# Mutating a nanobody against an anti-anti-sigma factor

The target is the anti-anti-sigma regulatory factor from Legionellaceae.

Target sequence: MSISVKYFDNNILIKISGAFNTVTSLHAQPIFNELTEHIDRNIIIDLSKATRIDTSGIGALVFLFKRLRMAGYALELIGLHGQPLRKLKSLGLNQTMLIHPIV

Starting nanobody, numbered sequentially along the chain: QVQLQESGGGLVQAGGSLRLSCAASGTTFSRYGFGWYRQAPGKERELVAGIPISSYAYYADSVKSRFTISRDNAKNTVYLQMNSLKPEDTAVYYCAAISRGYTEYNYWGQGTQVTVSS

Predicted starting complex, target first:
């Protein structure tokens, strides 16, 4: 799993590759904590290269979403397909997060 | 309910350019993410480019560097600039919109034909 962060004019882009599980969620947590200390723009997470997401990864996304919402900003998920898309749909998270699937 | 109308399709020679437009009406444009899809005869509809509310554009690998999606919130219009067109780009191009609560694009235009001659 790799995670990268890029800043754009009005957005922050986070790219997640590979499995987003308990181990990789621990690596993501300090990054998400730092990003949520001074929230000044929307965040986009690109999951096009994400292969799996488990409940720990979902919990990390929900944590980030709640912090952004409290500051008046949005979390958008792009490139969703396969298991990560099915997991998010099965949990009803499309009702709280803005999701842009490949198909 | 958002309504989408595509325009700008046509016949063009390989290597040429076209700009597609998608006019949106009937609701608040800024609350939607948009995408362009295409469907060639006998093939499944495929995503070409997407632009979420945050205006971060993303593309299918087959069109990266050649196509550019953009949105103009003042004109309620989404654009697809298509450069260096190839015969393989021949398809009906559809504009689509997605809002909160959906995991698939849930509003679709009627489509515009793009034909690239060899």
């Amino acid at each position: 799993m790799s995670i990268s962060v890029k800043y754009f004019d009005n957005n922050i882009l986070i790219k997640i590759s590979g499995a987003f599980n308990t181990v990789t969620s621990l690596h993501a947590q300090p990054i998400f904590n730092e990003l949520t200390e001074h929230i000044d723009r929307n965040i986009i997470i690109d999951l096009s290269k994400a292969t799996r997401i488990d409940t720990s990864g979902i919990g990390a996304l929900v944590f980030l979403f709640k912090r952004l919402r409290m500051a008046g900003y949005a979390l958008e998920l792009i490139g969703l397909h396969g298991q990560p898309l099915r997991k998010l749909k099965s949990l009803g998270l499309n009702q709280t997060m803005l999701i842009h699937p490949i198909v | 309910q958002v309504q989408l109308q595509e325009s700008g399709g046509g016949l063009v020679q390989a290597g040429g350019s076209l700009r597609l437009s998608c006019a949106a009406s009937g609701t608040t444009f800024s609350r939607y993410g948009f995408g362009w899809y295409r469907q060639a005869p006998g093939k499944e509809r495929e995503l070409v480019a997407g632009i979420p509310i945050s205006s971060y554009a993303y593309y299918a690998d087959s069109v990266k560097s050649r196509f550019t999606i953009s949105r103009d919130n003042a004109k309620n219009t989404v654009y697809l600039q298509m450069n260096s067109l190839k015969p393989e780009d021949t398809a009906v191009y559809y504009c689509a919109a997605i809002s909160r609560g959906y995991t698939e694009y849930n509003y679709w235009g009627q489509g515009t034909q793009v034909t690239v001659s060899s």

Every structure and binding verdict here comes from computation rather than experiment.

## Tyr58Lys and Tyr105Phe

In the starting nanobody, our first parent, Tyr58 in CDR2 rests on target Ile78, while Tyr105 in CDR3 grazes target His100 and Pro101. Is Tyr58Lys with Tyr105Phe a gain, a loss, or a wash?

A predicted gain, and this variant becomes the parent. Lys58 forms a salt bridge with target Asp46 and touches Ile102, while Phe105 settles against His100 and Pro101. The backbones of binder Phe34 and Ile51 gain hydrogen bonds to target His100, though binder Tyr37 loses its bond to Ile102. Either mutation could be responsible.

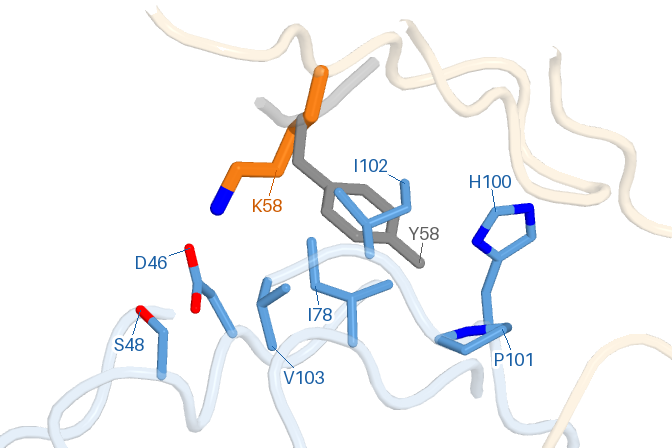
Tyr58Lys, with the old side chain gray, the new one orange, and target residues including Asp46, Ile78 and Ile102 blue. Here and below, any dashes link polar atoms that lie close in one sampled model; the text goes by what most predictions agree on, which may be fewer bonds.

## Tyr56Ser and Phe105Asp

Tyr56 in CDR2 covers target Phe8, Leu13, Ile44 and Ile78, and binder Phe105 lies against His100 and Pro101. Would Tyr56Ser with Phe105Asp tighten or loosen the grip?

Loosen it greatly, the prediction says, and the nanobody can no longer be placed reliably. Swapping two aromatic rings for small polar groups probably strips away hydrophobic packing, though their shares cannot be separated.

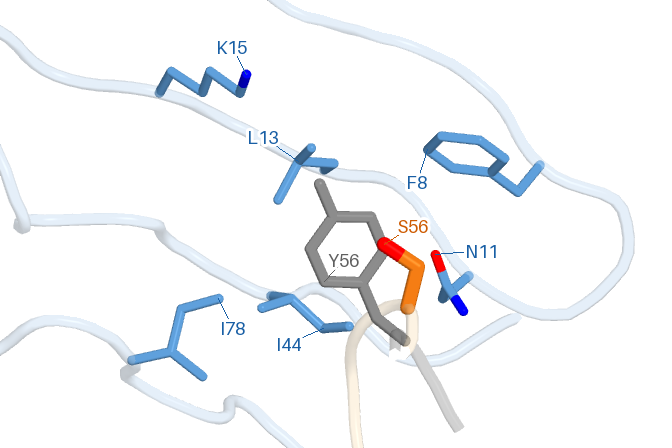
Tyr56Ser laid onto the parent's pose, near target Phe8, Leu13, Ile44 and Ile78.

## Phe105Trp

Binder Phe105 meets the rings of target His100 and Pro101. What is your call on Phe105Trp: keep, cut, or indifferent?

Cut, since predicted binding worsens sharply. Tryptophan touches the same residues, so the contacts do not explain the drop. Its larger ring system may simply fit less comfortably.

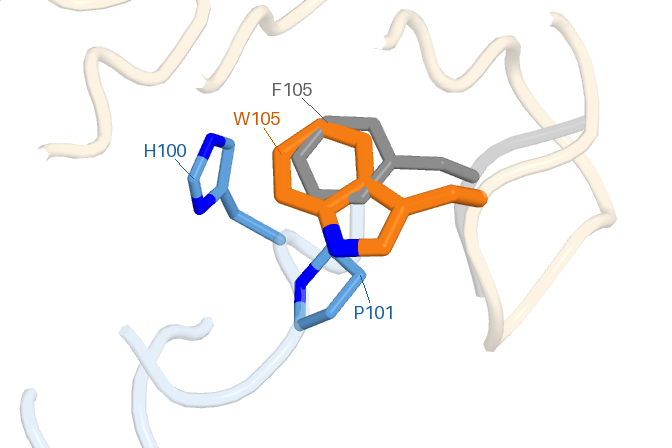
Phe105Trp beside target His100 and Pro101.

## Gly101Ala

Gly101 in CDR3 hydrogen-bonds to target Asn94, backbone to backbone. Would you expect the Gly101Ala variant to bind less well than the parent?

Yes, far weaker binding is expected, and no dependable complex emerges. Glycine allows backbone angles that other residues resist, and this loop may need them to meet Asn94.

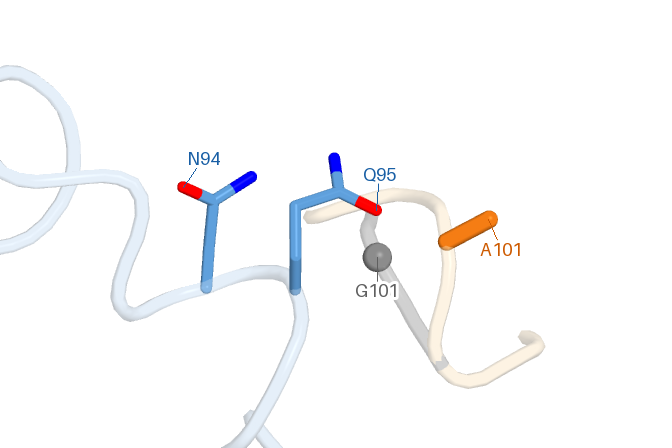
Gly101Ala laid onto the parent's pose, beside target Asn94 and Gln95.

## Thr103Asn

Thr103 in CDR3 nestles against target Leu85, Lys89 and Asn94. Is Thr103Asn a help, a hindrance, or neither?

A severe hindrance in the prediction, leaving the binding orientation uncertain. Threonine's methyl group probably suits the leucine and the lysine's carbon chain better than asparagine's polar amide does.

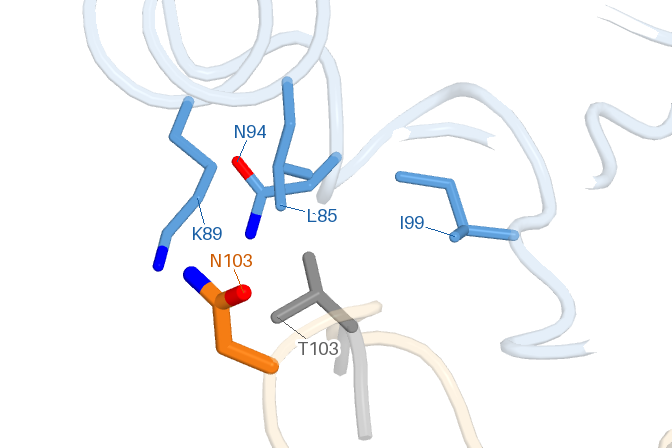
Thr103Asn laid onto the parent's pose, near target Leu85, Lys89 and Asn94.

## Pro52Thr

Pro52 in CDR2 sits against target Glu76, Ile78 and His100. Does Pro52Thr leave the nanobody binding better or worse than the parent?

Better, as modelled, so the mutation is carried forward. Thr52 stays against His100 and hydrogen-bonds to Glu76. Binder Ser54 shifts from target Ile44 to Asn42 and gains a hydrogen bond to Asn11. A small polar residue plausibly suits the neighboring acid, and removing proline may let the loop resettle.

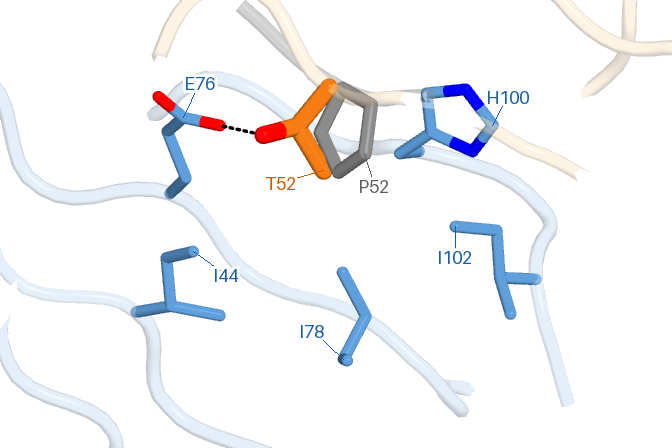
Pro52Thr among target Glu76, Ile78 and His100.

## Gly33Tyr and Glu104Val

Gly33 in CDR1 only brushes target His100, and Glu104 in CDR3 scarcely reaches target Pro101. As a quick check, do Gly33Tyr and Glu104Val make a gain, a loss, or a wash?

A large predicted loss. Tyr33 presses on His100, while Val104 finds no lasting partner. Despite some new packing elsewhere, binder Phe34 and Ile51 lose their backbone bonds to His100, as does Ser54 to target Asn11. The new ring may crowd the histidine, but either mutation could be at fault.

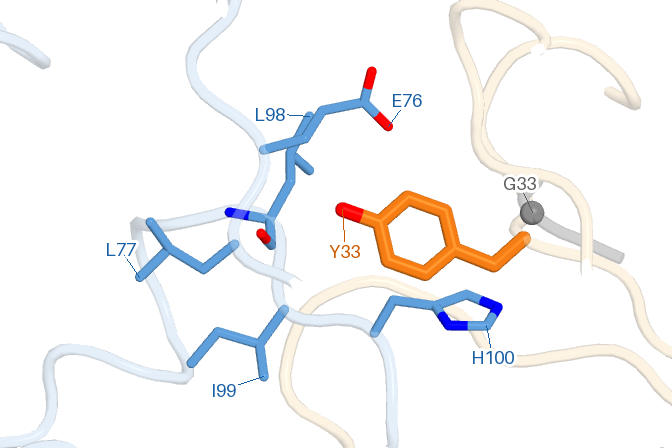
Gly33Tyr near target Glu76, Leu98 and His100.

## Gly50Gln and Gly101Thr

Gly50 in CDR2 skims target His100 and Ile102, while binder Gly101 bonds to Asn94. Would Gly50Gln with Gly101Thr tighten or loosen the hold?

The computed hold is far looser, with no trustworthy placement on the target. The alanine result makes losing Gly101 a likely cause, though glutamine may also lack room.

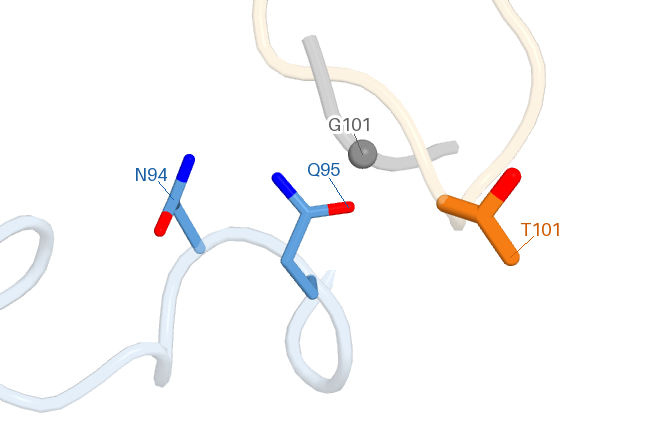
Gly101Thr beside target Asn94 and Gln95.

## Lys58Tyr

Binder Lys58 pairs with target Asp46 and now touches both Ile102 and Val103. Lys58Tyr restores the starting residue: would you keep it, cut it, or shrug?

Keep it, because predicted binding improves, and this variant becomes the parent. Tyr58 lies against target His100 and Val103 and hydrogen-bonds to the Pro101 backbone. Binder Leu47 gains contact with target Val103, and binder Thr103 with Ile99.

These gains apparently outweigh losing the salt bridge and the contacts that binder Phe34, Ile51 and Phe105 make with His100. An exposed salt bridge is often worth little, since water competes for both charges.

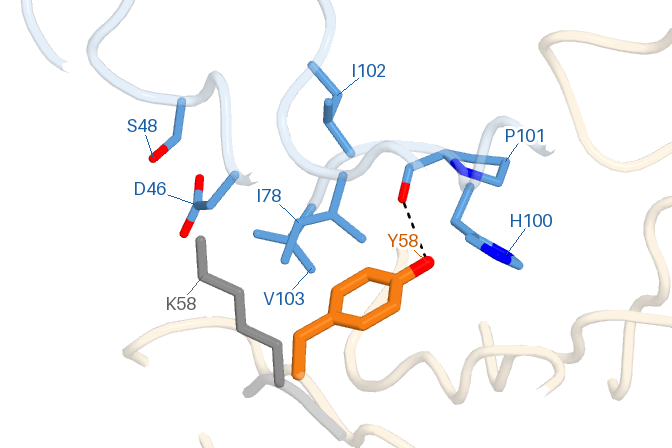
Lys58Tyr near target Asp46, His100, Pro101 and Val103.

## Tyr58Phe

Binder Tyr58 engages target His100, Val103 and the Pro101 backbone. Should we anticipate that Tyr58Phe binds less well than the parent?

Yes, much weaker binding is anticipated. Phe58 touches target Ile78 and His100 but cannot hydrogen-bond to Pro101. Binder Ser54 also loses its backbone bond to Asn11, and Thr103 leaves target Ile99. Only a hydroxyl is removed, so its bond probably helps position the ring.

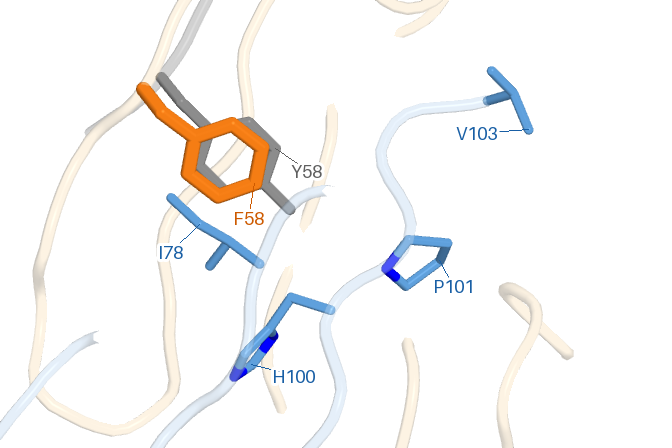
Tyr58Phe near target Ile78, His100 and Pro101.

## Tyr56Ala and Gly101Ser

Binder Tyr56 spans target Phe8, Leu13, Ile44 and Ile78, while binder Gly101 holds Asn94. What is your verdict on Tyr56Ala with Gly101Ser: help, hindrance, or neither?

A major hindrance to modelled binding. Ala56 reaches only Ile44, Ser101 hardly meets Asn94, and binder Thr103 slips off target Leu85. Both mutated sites lose contacts, so both may contribute.

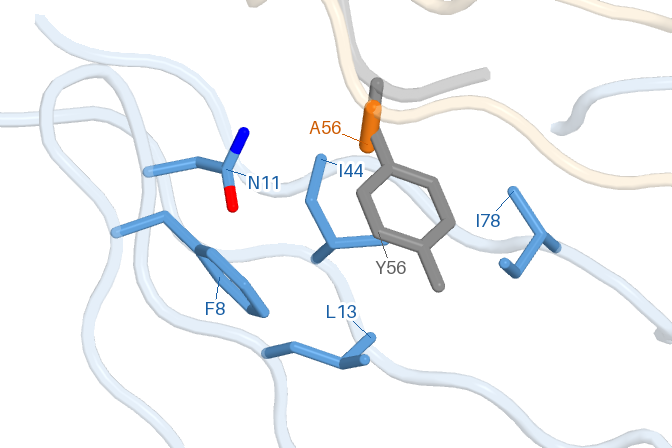
Tyr56Ala facing target Phe8, Leu13, Ile44 and Ile78.

## Thr52Pro and Tyr102Lys

In this parent, Thr52 leans on target His100 without its earlier bond to Glu76, and Tyr102 in CDR3 grazes target Ile99. Do Thr52Pro and Tyr102Lys leave binding better or worse?

Far worse, by prediction. Pro52 again presses on target Glu76 and Ile78 as well as His100, while Lys102 stays at the fringe of Ile99. Binder Gly101 trades its bond to the Asn94 backbone for one to Gln95, and Tyr58 leaves target Val103. Proline's earlier showing suggests it bears some blame, but lysine's share is unknown.

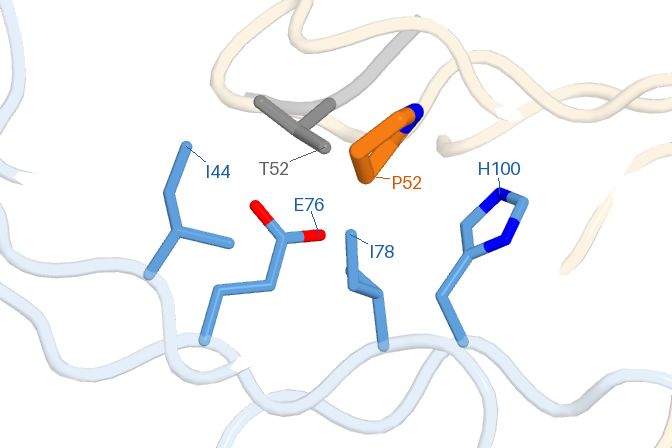
Thr52Pro among target Glu76, Ile78 and His100.

## Arg100Gln

Arg100 in CDR3 hydrogen-bonds to the backbone of target Thr96 and lies along Leu98. Is Arg100Gln a gain, a loss, or a wash?

A predicted wash, so the parent stays. Gln100 keeps the Leu98 contact and bonds to the backbone of target Gln95 instead. The positive charge seems dispensable.

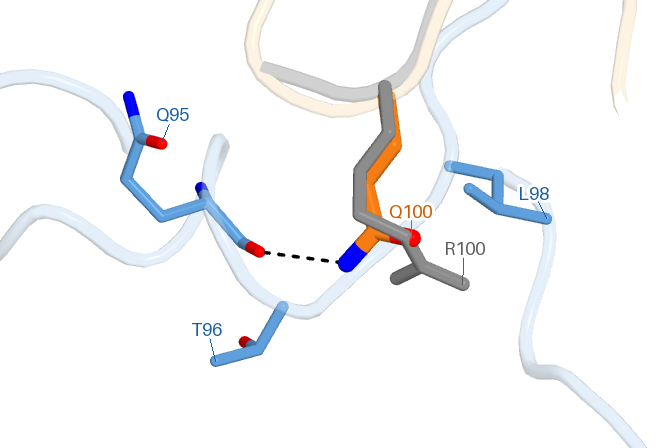
Arg100Gln beside target Gln95, Thr96 and Leu98.

## Thr52Leu

Binder Thr52 rests against target His100. Would Thr52Leu tighten or loosen the grip?

It is predicted to loosen it greatly. Leu52 adds contacts with target Ile44, Glu76 and Ile78, but binder Ser54 loses its backbone bond to Asn11, and Tyr56 parts from target Phe8. Nonpolar bulk here probably crowds the glutamate and displaces the loop, so more contact need not mean a better fit.

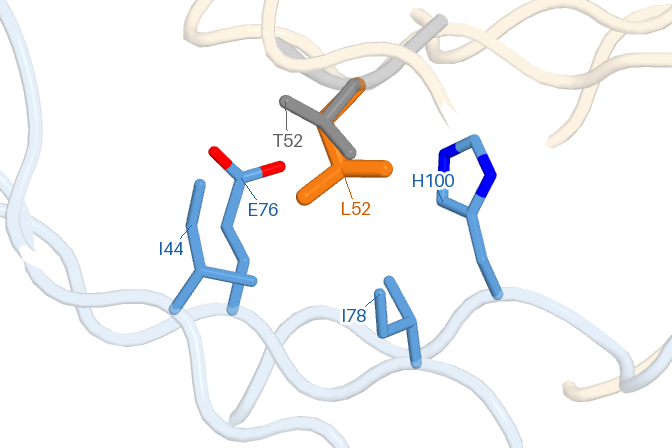
Thr52Leu among target Ile44, Glu76, Ile78 and His100.

## Ser55Pro

Ser55 in CDR2 lightly brushes target Asn10 and Asn11. How would you call Ser55Pro: keep, cut, or indifferent?

Indifferent, as computed binding is about flat, and the parent stands. Pro55 contacts Asn10 and makes a backbone bond to Asn11. Binder Ser54 swaps its Asn11 bonds for one to target Asn42, while Ile53 leaves target Leu98. The changes appear to cancel.

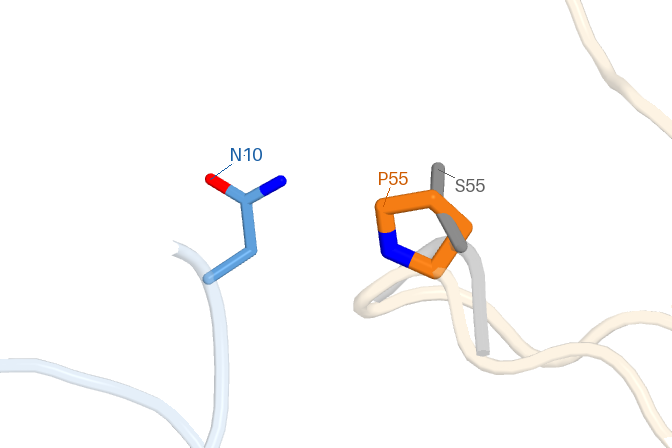
Ser55Pro beside target Asn10.

## Ile53Arg and Gly101Tyr

Ile53 in CDR2 touches target Leu98 and His100 and bonds through its backbone to Glu76, while binder Gly101 bonds to Asn94. Would you expect Ile53Arg with Gly101Tyr to bind less well than the parent?

Yes, weaker binding is expected. Arg53 retains Glu76 and Leu98 but drops His100. Tyr101 touches target Gln95 and still bonds to Asn94, though no longer backbone to backbone, and binder Arg100 loses its Thr96 bond. Either mutation may matter, and the contacts leave unclear why this drop is milder than with Gly101Ala.

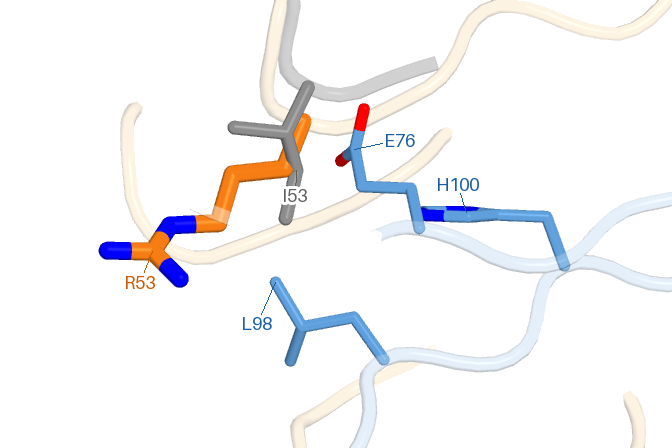
Ile53Arg near target Glu76, Leu98 and His100.

## Ile53Tyr and Ile98Leu

Binder Ile53 meets target Glu76, Leu98 and His100, and Ile98 in CDR3 sits on target Pro101. Are Ile53Tyr and Ile98Leu together a help, a hindrance, or neither?

Neither, really, in the prediction, so they are not adopted. Tyr53 preserves isoleucine's contacts, and the binder's new Leu98 adds target His100. Binder Tyr56 also reaches Asn11. This extra packing may offset the bonds that binder Arg100 and Gly101 lose to the target backbone.

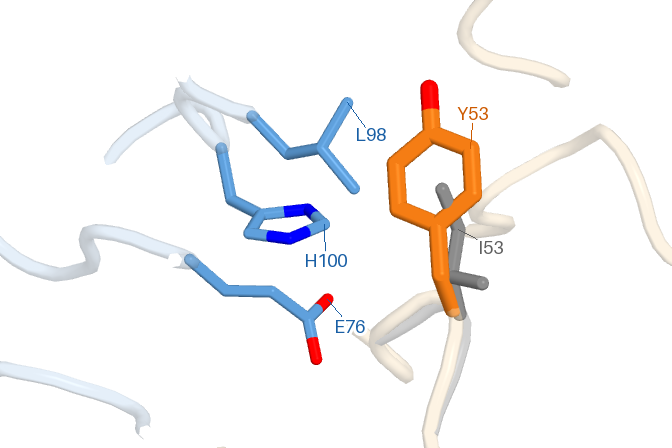
Ile53Tyr near target Glu76, Leu98 and His100.

## Arg100Tyr

Binder Arg100 contacts target Leu98 and the Thr96 backbone. Does Arg100Tyr leave binding better or worse than the parent's?

Neither, as predicted binding looks about equal, and arginine stays. Tyr100 gives up the hydrogen bond and spreads across target Thr96, Met97 and Leu98. Binder Tyr56 gains target Asn11, while Thr103 loses target Ile99. Packing can apparently stand in for the polar contact.

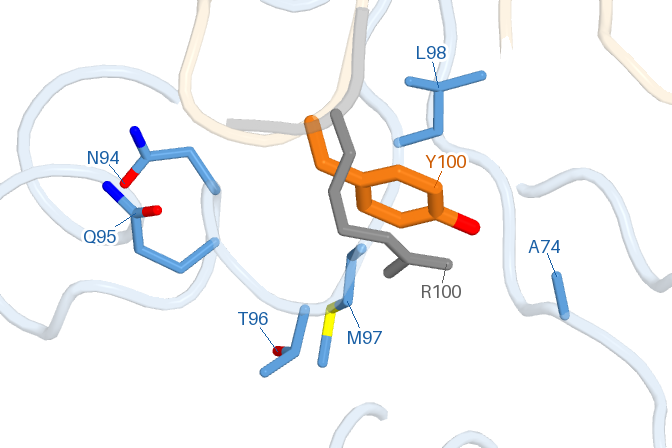
Arg100Tyr beside target Thr96, Met97 and Leu98.

## The resulting design

The best design overall is the variant produced by Lys58Tyr. It differs from the start only by Pro52Thr and Tyr105Phe, yet it is predicted to bind far better, with a confidently modelled interface.

Final sequence: QVQLQESGGGLVQAGGSLRLSCAASGTTFSRYGFGWYRQAPGKERELVAGITISSYAYYADSVKSRFTISRDNAKNTVYLQMNSLKPEDTAVYYCAAISRGYTEFNYWGQGTQVTVSS

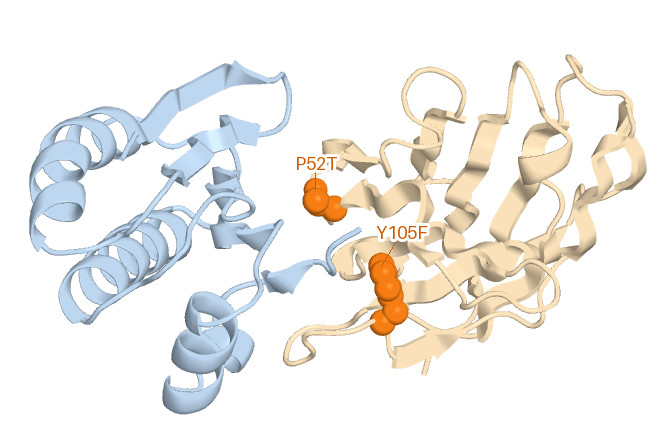
The final complex, with the target pale blue, the binder pale orange, and the Pro52Thr and Tyr105Phe side chains as orange spheres.

## What this target wants from a binder

Around the target's C-terminal stretch, His100 to Val103, the predictions favor particular aromatic rings. Binder position 58 does best with tyrosine, whose hydroxyl reaches the Pro101 backbone, and position 105 prefers phenylalanine to tryptophan. Binder Tyr56 covers the hydrophobic patch of target Phe8, Leu13, Ile44 and Ile78 and looks worth keeping, although it is only ever replaced alongside another mutation.

Elsewhere the predictions favor small binder residues: threonine at 52 near target Glu76, glycine at 101 against Asn94, and threonine at 103 against the helical Leu85 and Lys89. There is more freedom at binder position 100, which accepts arginine, glutamine or tyrosine. Ser55Pro is also tolerated, as is Ile53Tyr paired with Ile98Leu.

The predictions argue against replacing binder Gly101, removing the Tyr58 hydroxyl, enlarging Phe105, or placing leucine or proline at 52 or asparagine at 103.